# Mutating a minibinder against a Pseudidiomarina toxin

The target was a toxin from Pseudidiomarina.

Target sequence: MLSYKFTSQALADLIEIREYSQSHWGSKQSDTYSQQIETALHLLSEFPDLGRVYSELDNSFRGYSVSSQIIFYRVNKNILVVHGILHQRMLPHRILTDSKENK

Starting minibinder: MSEEAKKLLEKIEKFDSSSTPEERMEMLRLLREEVANIENMGFSDEEKAAIRKVADELGKMSGDARFLAMIINAQLN

Predicted structure:
Amino acid sequence: MLSYKFTSQALADLIEIREYSQSHWGSKQSDTYSQQIETALHLLSEFPDLGRVYSELDNSFRGYSVSSQIIFYRVNKNILVVHGILHQRMLPHRILTDSKENK
Amino acid sequence: MSEEAKKLLEKIEKFDSSSTPEERMEMLRLLREEVANIENMGFSDEEKAAIRKVADELGKMSGDARFLAMIINAQLN
Repeated sequence: MLSYKFTSQALADLIEIREYSQSHWGSKQSDTYSQQIETALHLLSEFPDLGRVYSELDNSFRGYSVSSQIIFYRVNKNILVVHGILHQRMLPHRILTDSKENK
Repeated sequence: MSEEAKKLLEKIEKFDSSSTPEERMEMLRLLREEVANIENMGFSDEEKAAIRKVADELGKMSGDARFLAMIINAQLN
């Protein structure tokens, strides 16, 4: 089972999603959604190939859907690194740009 | 224990007290950079263990406390 970590931008995404959910749908829905993300990350840490390959970014990136969001991640040195969490209707170009800047 | 570790633990422990939901969300925004950079702060193994222990206690709770605990524990690995 891999460990997982967040880039700084992925943490920003998480906090924004939580704030948005809390202000629009309340604390219970925000908590439920955060637990869905946590459960998905534990599942991906055990089965990292579950996310589809996003070859539009590059072949090292995968995406895994949770509700209306997609967790964008890759495995680096046996660590699952979350690079972003974007709404499924967004174009994911930011993920590639951010990974180059974050190295 | 270093002053940086003590200050971080104090912020995390304040998170657990009787703050409002709006105060907790603002604290999450302020803590984001420190938590993102936790591996670069030069904490000893003993300091990391203390931070993890407080985060584990938060993780038994719900709401914003559990959310913060998830983030801290991920970054301590």

All structures and binding effects here were computed, and only experiments could confirm them.

## Alanine 74 to valine, glutamine 75 to tryptophan

The first trial changed two neighbors in helix 4 of the starting binder, our initial baseline. Ala74 rested on the target's Tyr4 and Phe6, while Gln75 touched Phe6 and hydrogen-bonded to its backbone.

The result was a large predicted loss. Val74 shifted toward the target's Leu11, Trp75 made no backbone hydrogen bond, and helix 2 lost its salt bridges to the toxin. The added bulk may have unseated the binder.

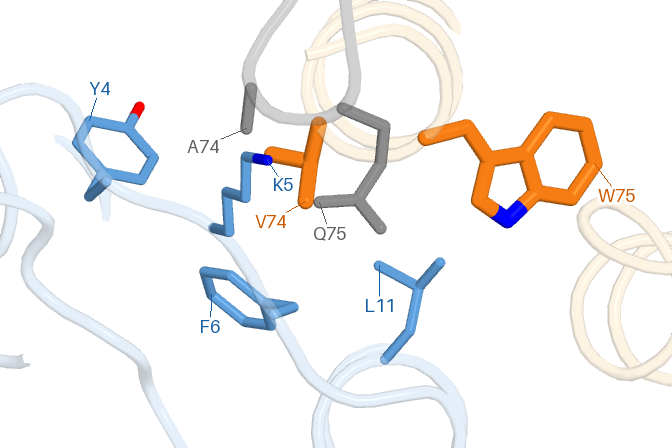
Alanine 74 to valine and glutamine 75 to tryptophan, with old side chains gray, new ones orange, and the target's Tyr4, Lys5, Phe6 and Leu11 blue. Here and below, any dashes link polar atoms that lie close in one sampled model; the discussion ignores those that don't recur across predictions.

## Methionine 25 to glutamate, arginine 32 to phenylalanine, aspartate 64 to glutamate

In helix 2, Met25 lay against the target's Ile15 and Glu19, and Arg32 against its Leu11, Ala12 and Ile15. In helix 4, Asp64 formed a salt bridge with the target's Arg18.

Predicted affinity fell. Both new glutamates paired with Arg18, but Phe32 reached only Ile15, and the binder's Gly63 lost its backbone hydrogen bond to Arg18. Extra charge pairing apparently could not make up for this.

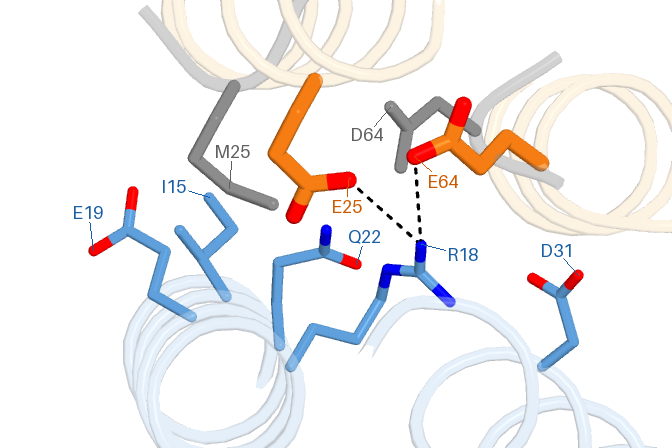
Methionine 25 to glutamate and aspartate 64 to glutamate, near the target's Ile15, Arg18, Glu19 and Gln22.

## Methionine 25 to arginine, arginine 29 to histidine, alanine 74 to valine

Met25 and Arg29 shared the target's Glu19, through packing and a salt bridge respectively. Ala74 sat on the toxin's Tyr4 and Phe6.

This combination underperformed badly in silico. Arg25 gave up methionine's contact with the target's Ile15, His29 replaced the salt bridge with a hydrogen bond, and Val74 kept its aromatic partners. Weaker charge pairing may have contributed, though no single mutation could be blamed.

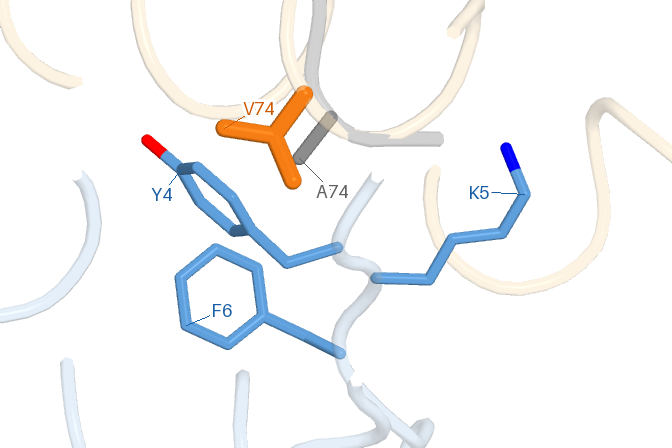
Alanine 74 to valine, beside the target's Tyr4, Lys5 and Phe6.

## Aspartate 64 to glutamate

Here Asp64, the partner of the target's Arg18, was changed alone, keeping its charge and gaining one methylene group.

The mutation was predicted to be deleterious. The salt bridge survived, but the neighboring Gly63 no longer hydrogen-bonded to Arg18. The shorter aspartate probably held that arginine where the binder's backbone could also reach it.

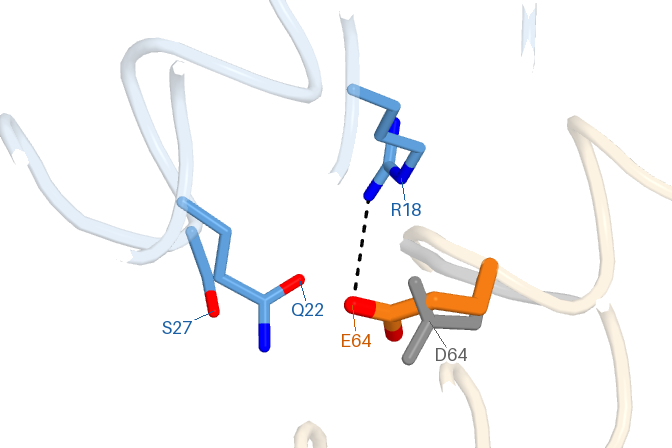
Aspartate 64 to glutamate, with the target's Arg18, Gln22 and Ser27.

## Leucine 28 to tryptophan

Leu28, in helix 2, only grazed the target's Ile15. This trial gave it a much larger, aromatic side chain.

That was predicted to destabilize the complex. Trp28 did settle on Ile15, but the binder's Arg32 lost contact there, and Arg29 lost its salt bridge to the target's Glu19. The ring seems to have found room at its neighbors' expense.

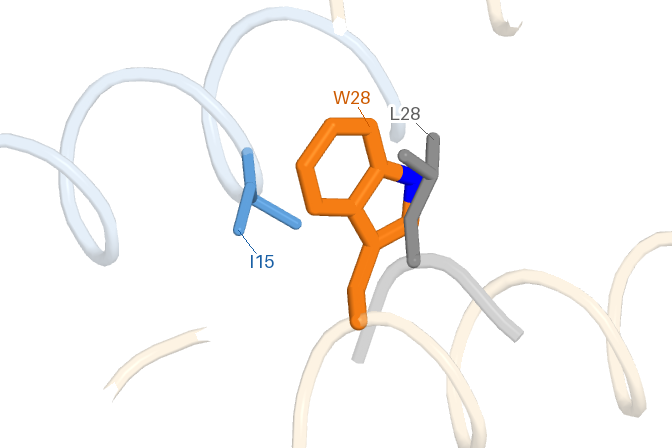
Leucine 28 to tryptophan, next to the target's Ile15.

## Alanine 74 to serine, glutamine 75 to valine

This trial returned to the pair facing the target's Tyr4 and Phe6, adding a hydroxyl at position 74 and removing the amide at 75.

A predicted loss followed. Ser74 kept alanine's contacts, whereas Val75 merely brushed the target's Leu11. A valine side chain cannot hydrogen-bond, so losing the link to the Phe6 backbone was a plausible cause.

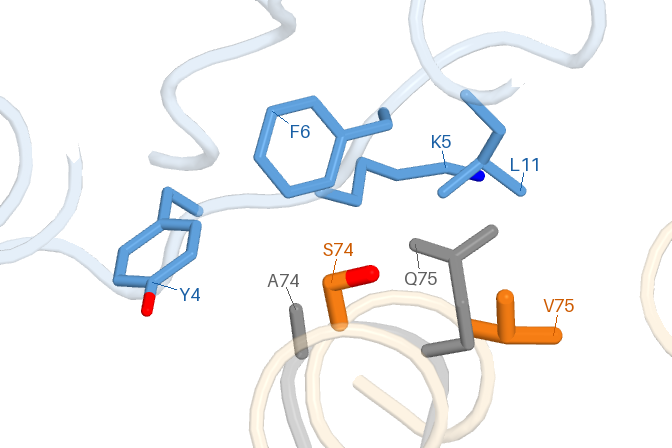
Alanine 74 to serine and glutamine 75 to valine, with the target's Tyr4, Phe6 and Leu11.

## Glutamate 33 to asparagine

Glu33, in helix 2, made only glancing contact with the target's Ser8. Asparagine shortened the side chain and removed its charge.

The mutation was predicted to be neutral and was not kept. Asn33 found no lasting partner, suggesting that this position contributed little in that baseline.

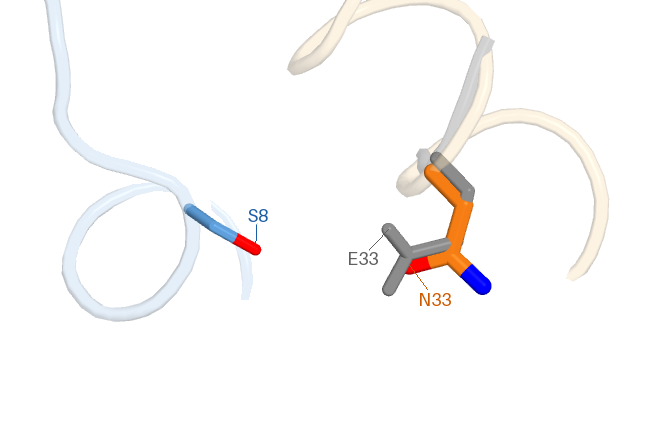
Glutamate 33 to asparagine, near the target's Ser8.

## Alanine 36 to methionine, glutamate 39 to asparagine, aspartate 64 to proline

Ala36, in helix 2, sat against the target's Ser8. Glu39 and Asp64 formed salt bridges with the toxin's Lys5 and Arg18, respectively.

Predicted affinity fell sharply. Met36 extended to the target's Leu11, but the salt bridges disappeared, along with the hydrogen bond from the binder's Gly63. Releasing Arg18 was a likely cost, although these mutations were not tested separately.

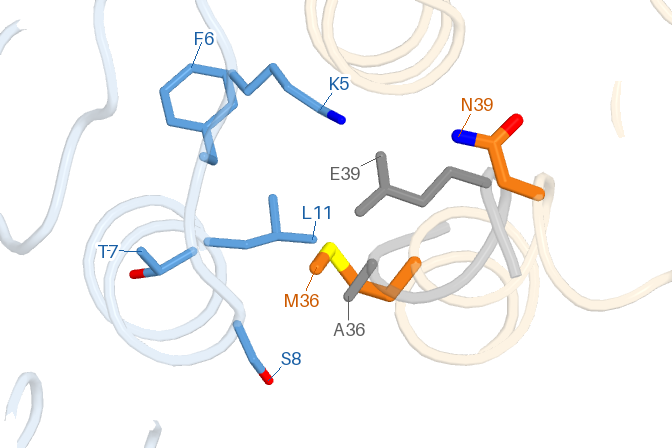
Alanine 36 to methionine and glutamate 39 to asparagine, with the target's Lys5, Ser8 and Leu11.

## Aspartate 64 to histidine

Next, the acid paired with the target's Arg18 was exchanged for a polar, largely uncharged ring.

The variant underperformed the baseline in silico. His64 lay against Arg18 and hydrogen-bonded to it and to the target's Gln22, but the salt bridge was gone. Neutral contacts were apparently a poor substitute for a well-placed negative charge.

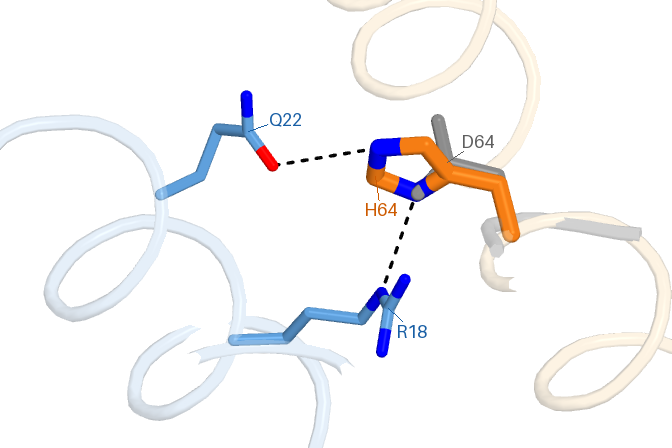
Aspartate 64 to histidine, beside the target's Arg18 and Gln22.

## Phenylalanine 67 to leucine, alanine 74 to glycine

Both mutations trimmed helix 4. Phe67 covered the target's Leu14, Ile15 and Arg18, and Ala74 met its Tyr4 and Phe6.

Together they were predicted to be strongly deleterious. Leu67 no longer reached Ile15, and Gly74 scarcely met the toxin. Reduced hydrophobic packing could explain this, perhaps compounded by glycine's tendency to loosen a helix.

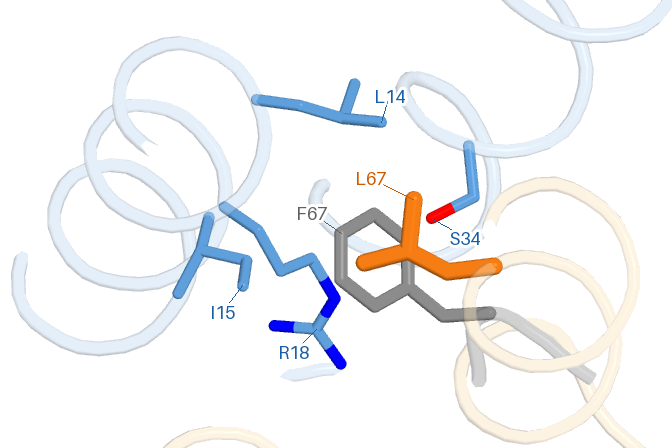
Phenylalanine 67 to leucine, among the target's Leu14, Ile15, Arg18 and Ser34.

## Proline 21 to histidine, arginine 32 to tyrosine, glutamine 75 to valine

Pro21, in helix 2, had no regular partner on the toxin. Arg32 stretched across the target's Leu11, Ala12 and Ile15, and Gln75 held its Phe6 backbone.

The predicted loss was large, leaving the starting design as the baseline. His21 gained a hydrogen bond to the target's Gln22, but Tyr32 lost Ala12, and Val75 traded Phe6 for Leu11. Those losses presumably outweighed the new bond.

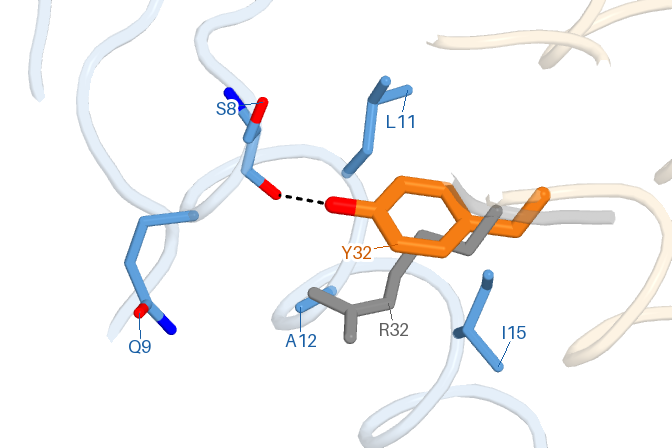
Arginine 32 to tyrosine, with the target's Ser8, Leu11, Ala12 and Ile15.

## Arginine 29 to lysine

Arg29 formed the salt bridge from helix 2 to the target's Glu19. Lysine offered the same charge on a smaller group.

Predicted affinity rose, and this became the baseline. Lys29 kept the bridge, while the binder's Arg32 gained a hydrogen bond to the target's Ser8, and Phe67 reached the target's Ser34. Lysine may have let the helices settle more comfortably. The Ser34 contact alone was an unlikely explanation, having also appeared in neutral and losing trials.

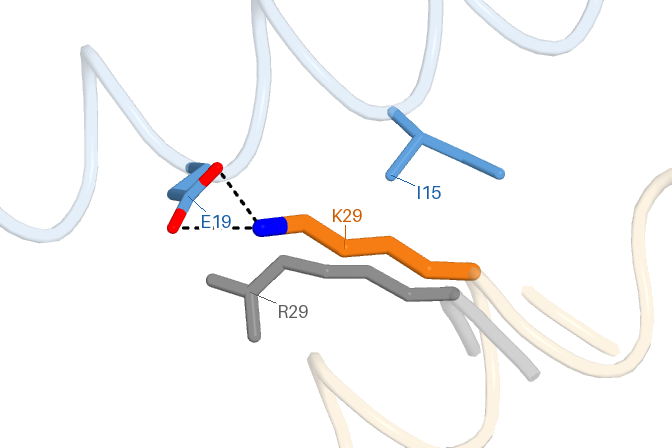
Arginine 29 to lysine, near the target's Ile15 and Glu19.

## Glutamate 39 to lysine

This trial reversed the charge of Glu39, the helix 2 residue paired with the target's Lys5.

Predicted affinity hardly moved, and Glu39 stayed. Lys39 made only faint contact with Lys5. The salt bridge thus seemed to be worth little, as often happens when water competes for charged groups.

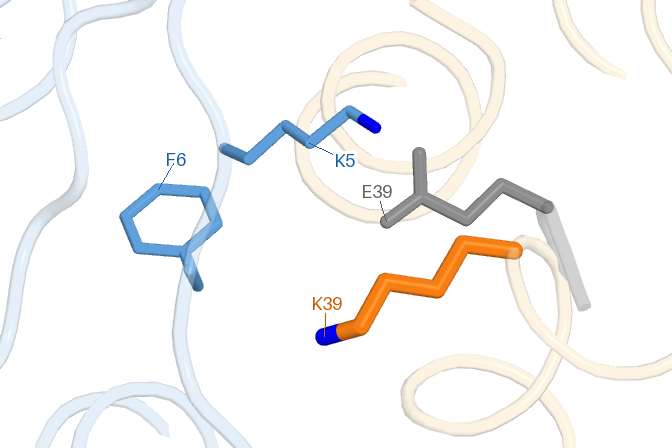
Glutamate 39 to lysine, beside the target's Lys5 and Phe6.

## Alanine 74 to proline, glutamine 75 to asparagine

At the end of helix 4, Ala74 still rested on the target's Tyr4 and Phe6, and Gln75 bonded to the Phe6 backbone. The replacements were a rigid ring and a shorter amide.

The pair was predicted to stabilize the complex and joined Lys29 in the baseline. Pro74 kept the aromatic contacts, and Asn75 preserved the hydrogen bond while leaning on the target's Lys5. The binder's Val35 also gained contact with the toxin's Leu11, and Met70 with its Leu14 and Ser34. A shorter amide may have drawn the surfaces together, with proline tolerated so near the helix end, but their contributions were not separated.

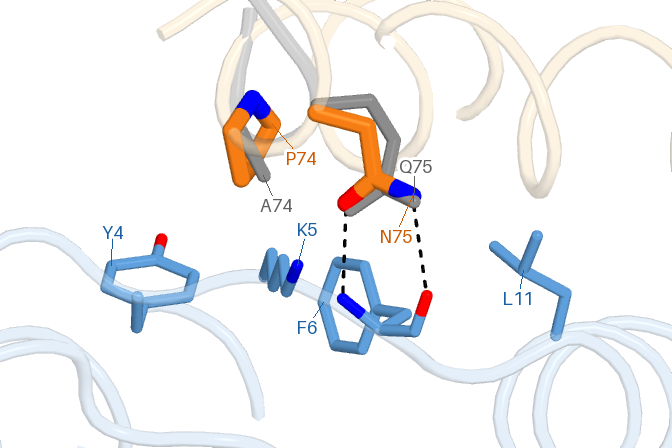
Alanine 74 to proline and glutamine 75 to asparagine, with the target's Tyr4, Lys5, Phe6 and Leu11.

## Serine 17 to alanine, methionine 25 to leucine

Ser17, in helix 1, made no consistent contact with the toxin. Met25 now lay against the target's Arg18 and Glu19.

These mutations brought a large predicted loss. The binder could no longer be placed reliably on the target, so there were no contacts to interpret.

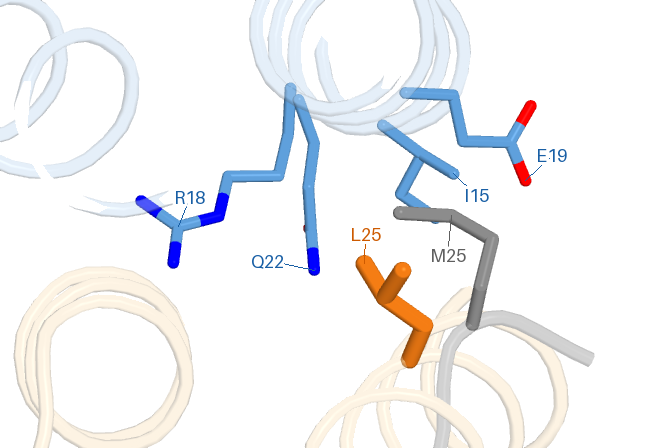
Methionine 25 to leucine, with the target's Ile15, Arg18, Glu19 and Gln22.

## Methionine 25 to leucine

The next trial left Ser17 alone and changed only Met25, where it met the target's Arg18 and Glu19.

Again predicted affinity fell steeply, and the binding arrangement was uncertain. Leucine alone was therefore enough to cause such a loss. Its branched side chain might fit poorly where flexible methionine could adapt, but no dependable structure was available to support this.

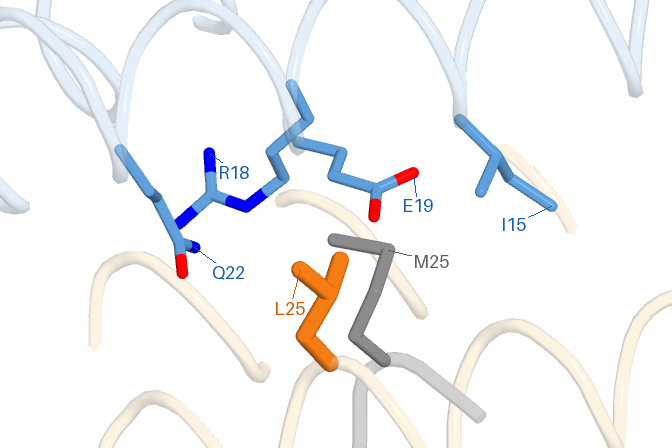
Methionine 25 to leucine, near the target's Arg18 and Glu19.

## Leucine 28 to isoleucine, glutamate 33 to asparagine, alanine 36 to arginine

All three sites were in helix 2. In this baseline, Leu28 rested on the target's Ile15, Glu33 hydrogen-bonded to its Ser8, and Ala36 touched that same serine.

The combination was predicted to destabilize the complex severely. Ile28 and Arg36 kept their partners, but Asn33 lost the hydrogen bond, and the binder's Met70 left the target's Ser34. The missing bond or crowding by arginine may have mattered, though the contacts did not fully explain so large an effect.

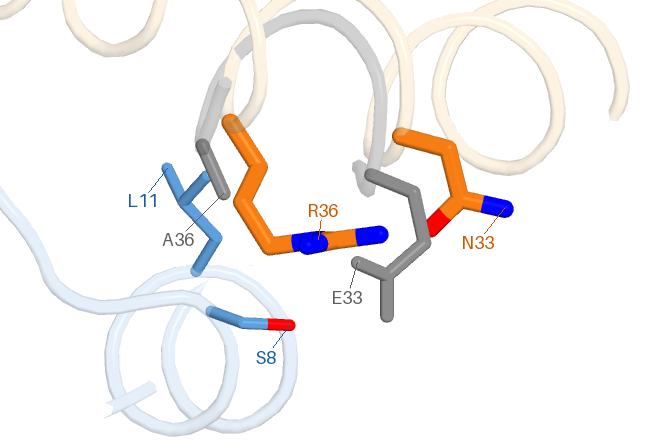
Alanine 36 to arginine and glutamate 33 to asparagine, with the target's Ser8 and Leu11.

## Glutamate 33 to aspartate, valine 35 to isoleucine, isoleucine 71 to leucine

Glu33 bonded to the target's Ser8, while Val35 in helix 2 and Ile71 in helix 4 both touched the target's Leu11.

This set was predicted to be beneficial and was carried forward. Asp33 kept the hydrogen bond, Ile35 stayed on Leu11, and Leu71 spread across the target's Leu11, Leu14 and Ile15, although the binder's Arg32 came off Leu11. Fuller coverage of this hydrophobic patch was a plausible reason, but the gain belonged to the three mutations together.

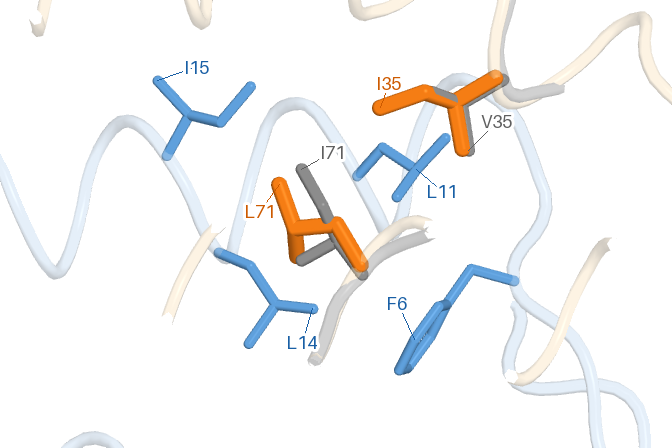
Isoleucine 71 to leucine and valine 35 to isoleucine, among the target's Phe6, Leu11, Leu14 and Ile15.

## The resulting design and what the target favored

That last trial produced the best design, which far outperformed the starting binder in silico and had a confidently predicted interface. It carried Lys29, Asp33, Ile35, Leu71, Pro74 and Asn75.

Final sequence: MSEEAKKLLEKIEKFDSSSTPEERMEMLKLLRDEIANIENMGFSDEEKAAIRKVADELGKMSGDARFLAMLINPNLN

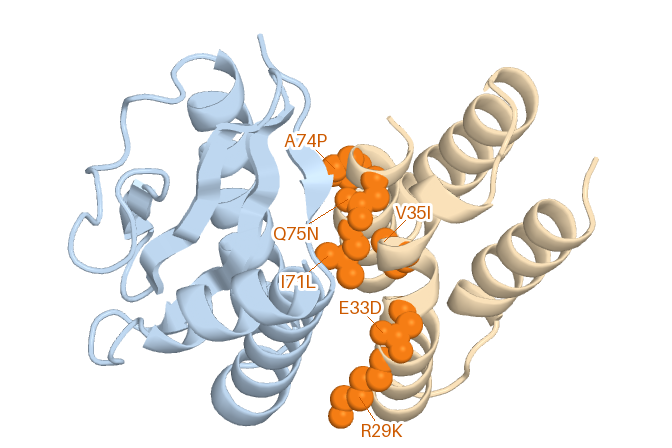
The whole final complex, with the target pale blue, the binder pale orange, and side chains that differ from the start as orange spheres.

So what did this toxin want from a binder? First, the predictions favored close hydrophobic coverage of its Leu11, Leu14 and Ile15. The binder supplied this with aromatic Phe67 and aliphatic Leu28, Ile35, Met70 and Leu71.

Second, they favored polar partners of suitable length. The target's Arg18 was best served by a short acid, Asp64, alongside the Gly63 backbone. Its Glu19 was best paired with Lys29, with flexible Met25 lying across Arg18 and Glu19. The binder's Arg32 and Asp33 hydrogen-bonded to the target's Ser8, beside a small Ala36. The charge at binder position 39 mattered little.

Third, along the target's strand from Tyr4 to Phe6, they favored a compact residue at binder position 74 and an amide at 75 that could bond to the backbone, with proline and asparagine the best pair tried.

The predictions argued against tryptophan at binder position 28, leucine at 25, and a longer or uncharged residue at 64. Combinations that removed the amide at 75, shrank Phe67, made position 32 aromatic or enlarged Ala36 also fared poorly. New contacts were most promising when the polar links to the target's Phe6, Arg18 and Glu19 stayed intact.